Engineer: The most distinctive feature of this site is a phenylalanine on a target helix, a greasy aromatic ring that a binder can cover. The target is the PaaD subunit of ring-1,2-phenylacetyl-CoA epoxidase from Thermoactinomycetaceae, and the binder is a 63-residue minibinder.
Target sequence: MTQTHNGKPEQERFYQILDEVKDPEIPVISIVEMGMVHQITVEGEMIWVQVMPTFLGCPALEMIGNSIRERMLEESDLEEVFVEFIRDPLWSSERITPIGREKLAGFGLATPSMDRLGQVECPYCQLSGTSLVNLFGSTACRSIYYCRSCKEPFEAMKPI
Starting binder sequence: NPMKLAMAHYLLRRVNMAIRSTQAAYNARKKHPDKETEILKEIIKELMKMKREVLMMIVELNQ

Predicted complex (target, then binder):
Amino acid sequence: MTQTHNGKPEQERFYQILDEVKDPEIPVISIVEMGMVHQITVEGEMIWVQVMPTFLGCPALEMIGNSIRERMLEESDLEEVFVEFIRDPLWSSERITPIGREKLAGFGLATPSMDRLGQVECPYCQLSGTSLVNLFGSTACRSIYYCRSCKEPFEAMKPI
Amino acid sequence: NPMKLAMAHYLLRRVNMAIRSTQAAYNARKKHPDKETEILKEIIKELMKMKREVLMMIVELNQ
Repeated sequence: MTQTHNGKPEQERFYQILDEVKDPEIPVISIVEMGMVHQITVEGEMIWVQVMPTFLGCPALEMIGNSIRERMLEESDLEEVFVEFIRDPLWSSERITPIGREKLAGFGLATPSMDRLGQVECPYCQLSGTSLVNLFGSTACRSIYYCRSCKEPFEAMKPI
Repeated sequence: NPMKLAMAHYLLRRVNMAIRSTQAAYNARKKHPDKETEILKEIIKELMKMKREVLMMIVELNQ
């Protein structure tokens, strides 16, 4: 029976390592909490990490890839870490974990919902009585909304 | 007034950049928290209040 070096290649351990990799645009949340990790494949001393980007053309993808490689090489005996950004399957907001949703709401950032025909719910009260104020927020990938129920403004992520 | 709206968007971008930077600094220190870590947390809270004020300004300017 053959064993790997000093332990076991565990999916759970690698997910714990990846949970330290934060989204550079929203650093309160990790790529795991955002639901961006599709699959981790380990073969010997090599690891393959498949990541689903939340926004096409995001300039932070290279930073995320570098952070994944650095963290995995530091926390393990792996010789190589491959990071692949995939578009099939597509990321969706349903993949965000419950903890991730709490962090995003506390950050005042709404996520897109495709099952409600692009309606945006208020991140604070979760009601759909929101109005688009400006298609462009602080960046091209965000919009500005106003909640008529709780009378709070917020930013929303644009869908892929 | 388009100049006021453009300035409000500029301020929003600057506040968001500050929040992002301060959060990153907090993340780097939270495993070994100290007095500076608590200060960073408080700075983030104040920046979020400023962000709300800027967002309300944009809402009002678009009405």
That ring is F107. What surrounds it, and how does the binder sit there?

Analyst: Structures and binding verdicts alike are computed here; nothing has been measured. In the starting model, two binder helices cover the site. I19 and M48 rest against the target's F107. Helix 1 also runs along the target loop holding E25, P27 and V28, while helix 2 lies over strands that include V133, I144, Y146 and the stretch from E152 to E155.

Engineer: Start with H9 on binder helix 1, which hydrogen-bonds to the target's N134. Would H9F strengthen how the binder grips the target?

Analyst: Yes, it is predicted to strengthen binding, and H9F is carried forward. The hydrogen bond goes, and F9 instead lies against N134, G137 and I144. A plausible reading is that a polar histidine was poorly suited to a spot beside the greasy I144.

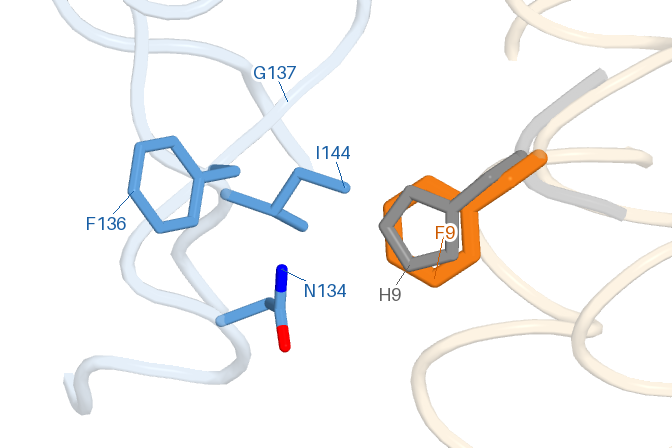
H9F, with the old side chain in gray, the new one in orange and target residues N134, F136, G137 and I144 in blue. Only one of the repeated predictions is pictured each time, with dashes for its possible hydrogen bonds; the text goes by what most predictions agree on, which may be fewer bonds.

Engineer: With F9 in place, turn to M48 on helix 2, one of the residues touching the target's F107. Is the M48L variant predicted to bind the target more strongly?

Analyst: No, it appears comparable in the prediction, so M48 stays. L48 still touches F107, and the binder's I44 joins it there, while N16 loses its contact with the target's S138. Both side chains are greasy and similar in size, which probably explains the small effect.

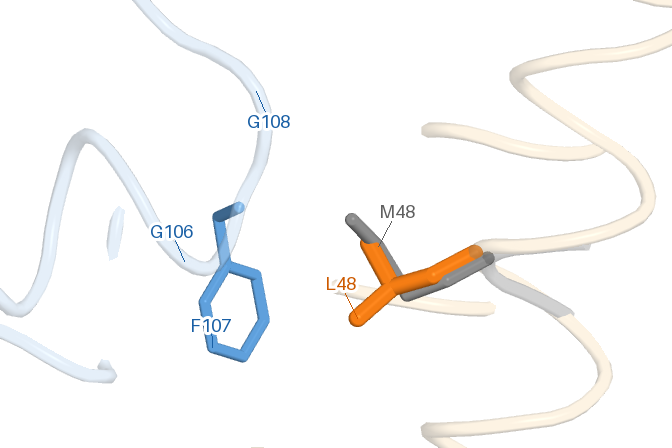
M48L beside target residues G106, F107 and G108.

Engineer: L55, also on helix 2, sits against the target's I144, P153 and F154. Would the binder bind better or worse after L55D?

Analyst: Worse, by a large predicted margin, and the substitution is dropped. The model finds no reliable placement for D55, so there are no new contacts to interpret. The likely problem is a negative charge facing a greasy patch, with the target's acidic E155 close by.

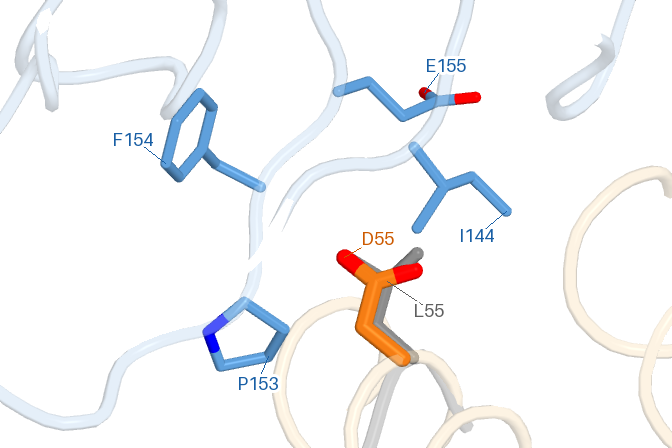
L55D laid onto the earlier design's pose, with target residues I144, P153, F154 and E155.

Engineer: Back on helix 1, R20 touches the target's E25 and P27 and forms a salt bridge with E25. How does R20W alter the way the binder recognises the target?

Analyst: Recognition worsens, according to the prediction, and R20 is kept. W20 reaches I26, P27 and F107 but gives up the salt bridge. Its neighbours lose out too: N16 leaves S138, Q23 leaves P27, and N27 loses its side-chain hydrogen bond to the backbone of P27. The bulky ring probably disturbs more than it adds.

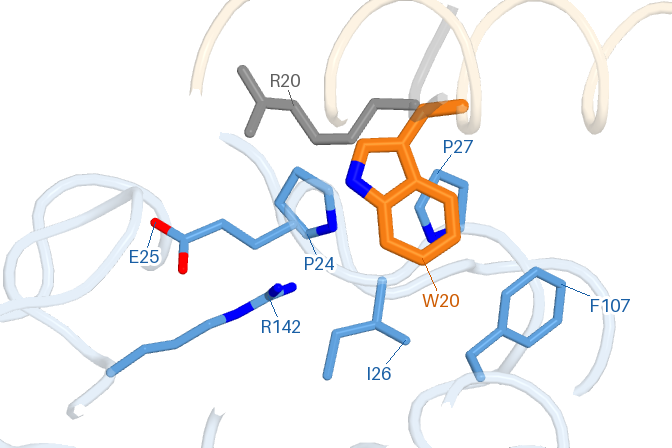
R20W with target residues P24, E25, I26, P27, F107 and R142.

Engineer: K31 lies in the binder's loop, where it pairs with the target's E20 but has R71 nearby. Would K31R strengthen how the binder grips the target?

Analyst: No, predicted binding stays roughly where it was, and K31 remains. R31 keeps both the salt bridge to E20 and the unfavourable closeness to R71. One positive charge has replaced another, so little change is unsurprising.

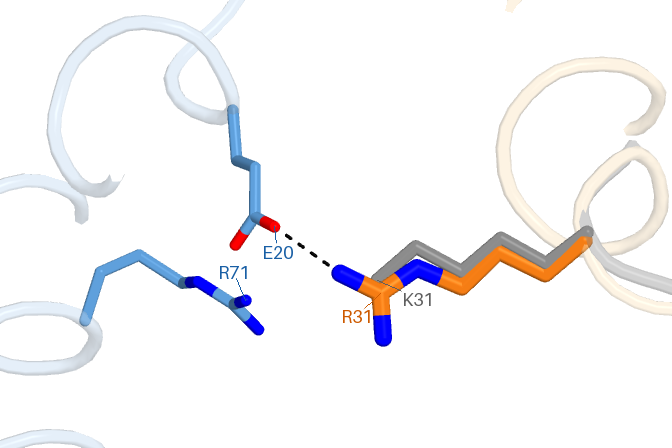
K31R with target residues E20 and R71.

Engineer: The next round combines F9I+R13E+R52A. F9 covers N134, G137 and I144, R13 touches S138, and R52 on helix 2 contacts E152 and P153, with a salt bridge to E152. Is this variant predicted to bind the target more strongly?

Analyst: No, it appears to bind far more weakly in the model, and the best design so far is unchanged. I9 and E13 make only slight contact with the target, and A52 merely grazes P153. K51 also loses touch with E155. Removing R52's charge opposite E152 may contribute, but the three substitutions can't be separated.

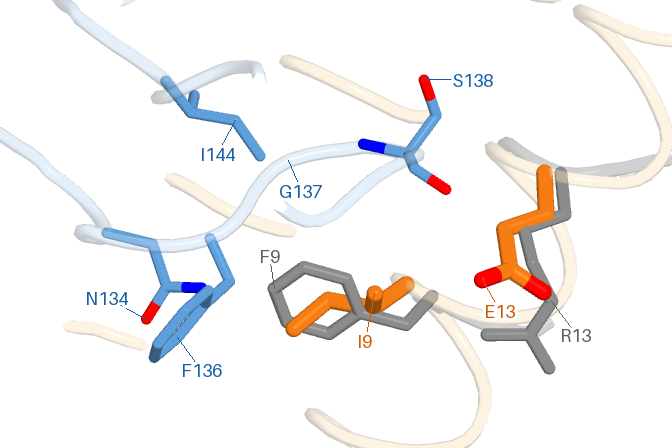
F9I and R13E with target residues N134, F136, G137, S138 and I144.

Engineer: Now three substitutions along helix 2: M48H+L55W+M56I. M48 meets F107, L55 meets I144, P153 and F154, and M56 meets Y146 and P153. Would the binder bind better or worse after them?

Analyst: Much worse, by prediction, so all three are set aside. None of the new side chains has a dependable position in the model. Perhaps W55 is too large for the space L55 fills, but this round can't assign blame to any one substitution.

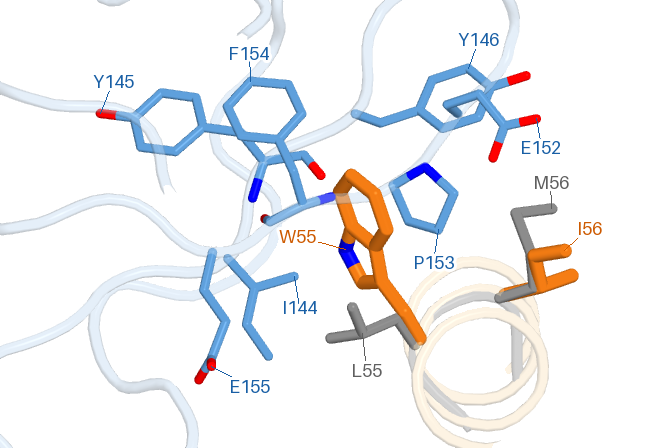
L55W and M56I laid onto the earlier design's pose, with target residues I144, Y145, Y146, E152, P153, F154 and E155.

Engineer: Take M48 alone again, this time with a charge. How does M48D alter the way the binder recognises the target?

Analyst: Predicted recognition worsens, and M48 stays. D48 holds no lasting contact with the target, so F107 loses its methionine partner. K30 also moves away from the target's K22, which should relieve some repulsion, yet the verdict is still worse. A charged side chain is a poor match for an aromatic ring that leucine could still cover.

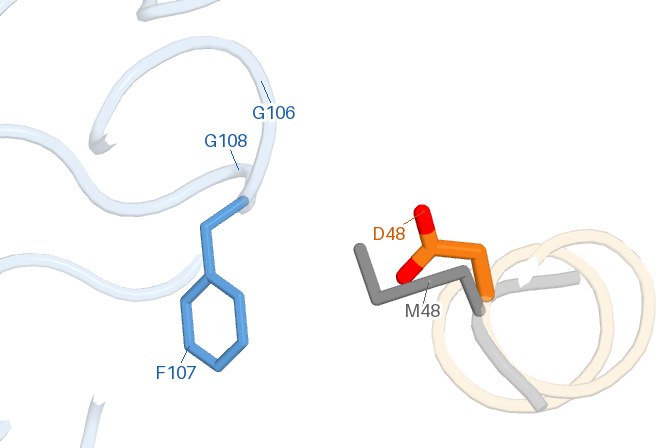
M48D beside target residues G106, F107 and G108.

Engineer: Next, F9Y+R52L+L55Y. That alters the F9 contacts with N134, G137 and I144, the R52 pairing with E152, and the L55 contacts with I144, P153 and F154. Would this strengthen how the binder grips the target?

Analyst: No, the model predicts a much weaker grip, and the best design so far stands. It gives no trustworthy placement for any of the three new residues, so the contacts can't show which one does the damage. Losing the positive charge opposite E152 is one possible cause among several.

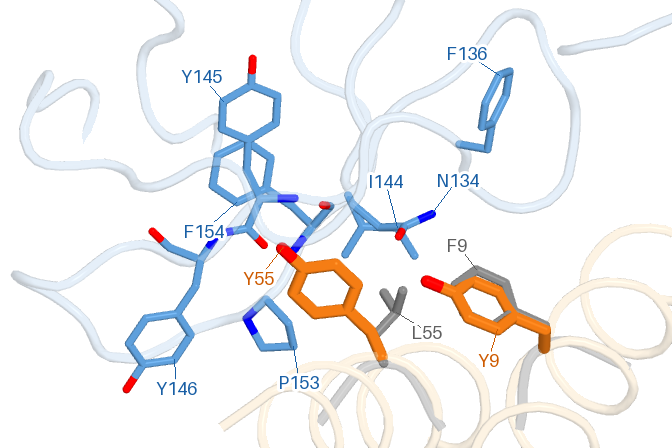
F9Y and L55Y laid onto the earlier design's pose, with target residues N134, F136, I144, Y145, Y146, P153 and F154.

Engineer: Another combination is F9E+R52L+I58V. I58 on helix 2 touches the target's I144, and F9 and R52 have the roles already described. Is this variant predicted to bind the target more strongly?

Analyst: No, it appears to bind far more weakly in the prediction and is not kept. Again the model can't place the new side chains with confidence. I58V is a mild change between greasy residues, so the charge placed at position 9 or the charge lost at 52 seems a likelier source of trouble. That remains a guess.

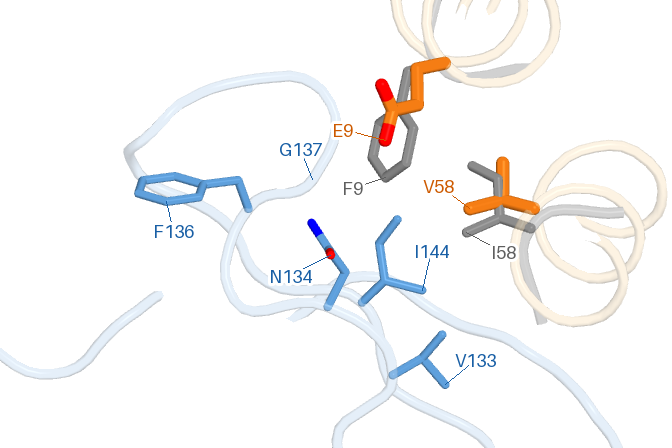
F9E and I58V laid onto the earlier design's pose, with target residues V133, N134, F136, G137 and I144.

Engineer: Then K31D+L55I+M56N. K31 pairs with the target's E20, L55 covers I144, P153 and F154, and M56 touches Y146 and P153. Would the binder bind better or worse after this?

Analyst: Far worse, as modelled, so the earlier residues return. No new contact is reliable enough to read. D31 would put a negative charge near the negative E20, a plausible handicap, but the round doesn't isolate it from the other two substitutions.

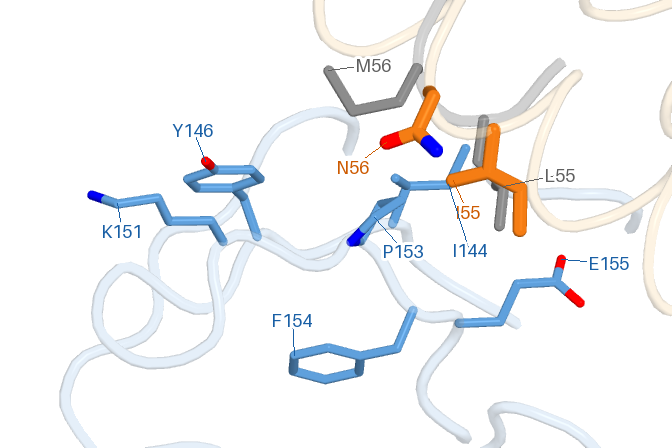
L55I and M56N with target residues I144, Y146, K151, P153, F154 and E155.

Engineer: Return to R20, with its salt bridge to E25 and its contact with P27. How does R20I alter the way the binder recognises the target?

Analyst: Recognition improves in the prediction, and R20I joins H9F in the best design so far. I20 still touches E25 and P27, but without the salt bridge. L12 gains G137, while N16's hydrogen bond to E155, K51's contact with E155 and L55's contact with F154 disappear. A compact greasy side chain may suit P27 better than either arginine or bulky tryptophan, although the contact changes alone don't explain the gain.

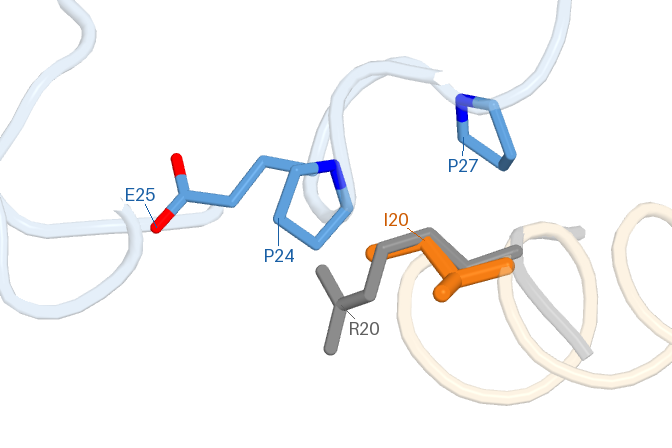
R20I with target residues P24, E25 and P27.

Engineer: Near the end of helix 2, N62 rests on the target's V133. Would N62M strengthen how the binder grips the target?

Analyst: No, predicted binding stays about the same, and N62 is retained. M62 keeps V133 and adds N134, yet the extra contact brings no clear benefit. This position may simply matter little.

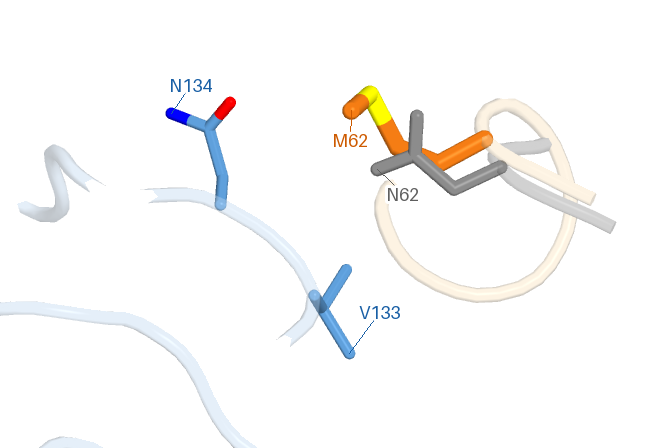
N62M with target residues V133 and N134.

Engineer: R52 has so far changed only in combinations. On its own, is the R52Y variant predicted to bind the target more strongly?

Analyst: No, it appears weaker in the prediction, so R52 stays. Y52 hydrogen-bonds to E152 and touches both E152 and P153, but the salt bridge is gone, and L55 loses E155. Tyrosine has no positive charge to offer the acidic E152, which probably outweighs its added contact.

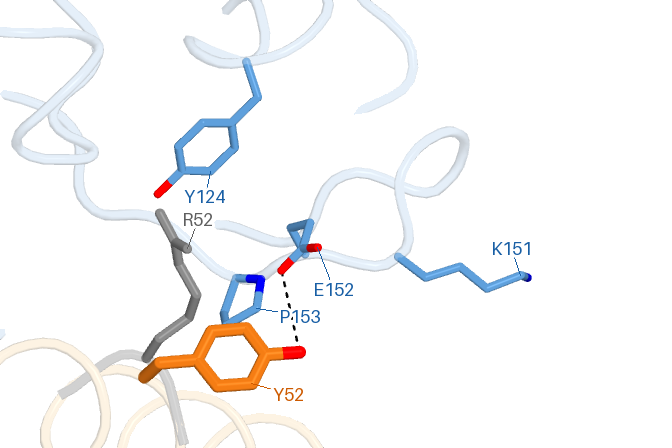
R52Y with target residues Y124, K151, E152 and P153.

Engineer: F9 now lies against the target's N134 and I144. Would the binder bind better or worse after F9T?

Analyst: Neither; it should be similar, according to the model, and F9 is kept. T9 has no lasting contact with the target, so the phenylalanine's contacts seem worth less than they look. Part of the gain from H9F may therefore have come from removing histidine.

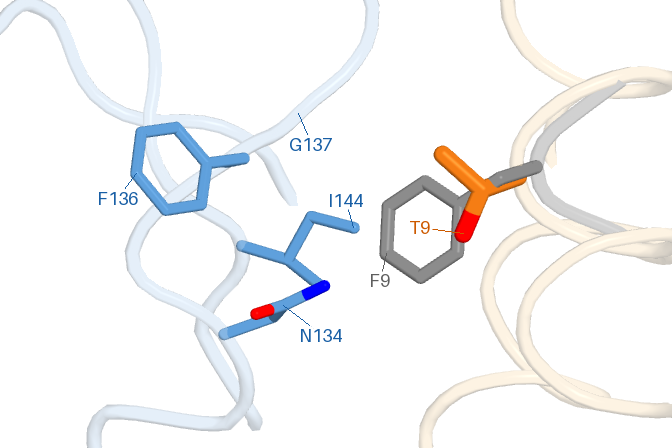
F9T with target residues N134, F136, G137 and I144.

Engineer: Q23 on helix 1 touches P27 and V28 in the target loop. How does Q23N alter the way the binder recognises the target?

Analyst: Recognition is essentially unchanged in the prediction, and Q23 remains. The shorter N23 keeps P27 but loses V28, and I20 also drops its contact with P27. Both side chains are polar and uncharged, which may be why so little changes.

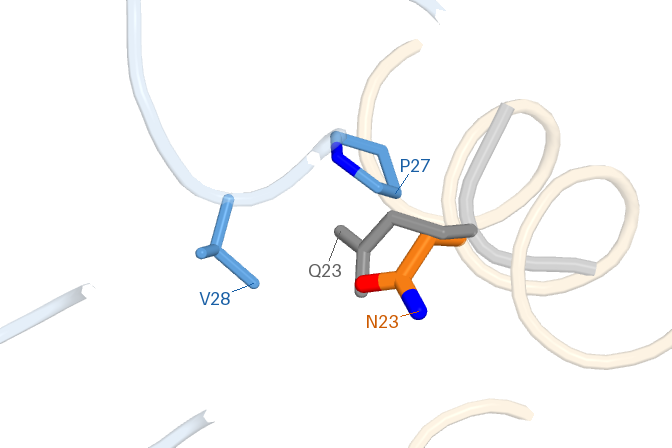
Q23N with target residues P27 and V28.

Engineer: Now Q23Y+K30R+N62S. Q23 touches P27 and V28, K30 sits near the like-charged K22, and N62 rests on V133. Would these strengthen how the binder grips the target?

Analyst: Yes, the combination is predicted to strengthen binding, and all three are carried forward. Y23 keeps P27 and V28, R30 gains a salt bridge with E20 while staying near K22, and S62 makes only marginal contact with V133. I20 loses P27. The new charge pairing may help, as may the aromatic ring beside proline, but their shares can't be separated.

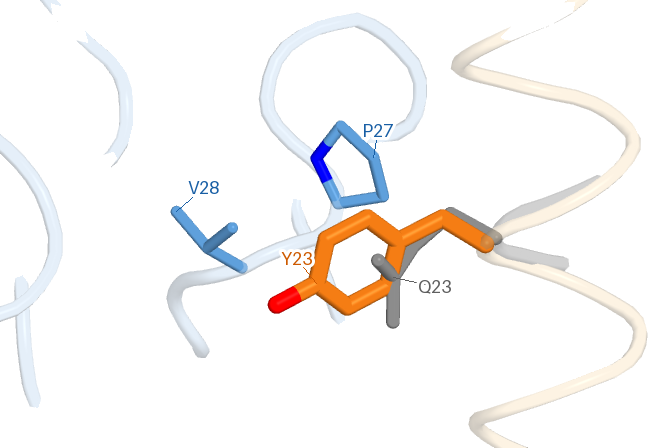
Q23Y with target residues P27 and V28.

Engineer: Which design finishes as the best, and how does it compare with the start?

Analyst: It is the starting design with H9F, R20I, Q23Y, K30R and N62S, predicted to bind far better than the original. The model places its interface with confidence, though whether it binds in reality is unknown.
Final binder sequence: NPMKLAMAFYLLRRVNMAIISTYAAYNARRKHPDKETEILKEIIKELMKMKREVLMMIVELSQ

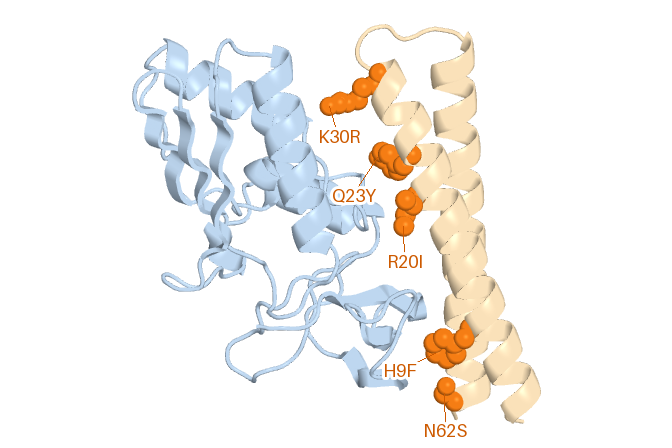
The whole final complex, with the target in pale blue, the binder in pale orange and the side chains that differ from the start as orange spheres.

Engineer: So what does this target want from a binder?

Analyst: The predictions favor a greasy core on helix 2. Position 48 should cover F107 with methionine or leucine, not aspartate. Position 55 should keep leucine against I144 and P153: aspartate alone is heavily penalised, while tryptophan, tyrosine and isoleucine appear only in failed combinations, so their own effects are uncertain. M56, I58 and V59 extend this surface over Y146, I144 and V133, but none was tested alone.

Around that core, charge should be matched. Arginine at 52 is favored over tyrosine opposite E152, even though it isn't among the final model's listed contacts. At 31, lysine and arginine serve equally well near E20, and aspartate is best avoided, though it was tried only alongside other changes. R30 also pairs with E20, but its separate value is unproven.

On helix 1, position 20 favors compact isoleucine over arginine, and arginine over tryptophan. Position 9 favors phenylalanine over histidine, yet threonine does about as well, so filling that spot isn't essential. Position 23 tolerates glutamine or asparagine, with tyrosine promising but unisolated, and position 62 seems forgiving. A new contact is not a gain in itself: R20W, N62M and R52Y all add some without any predicted improvement.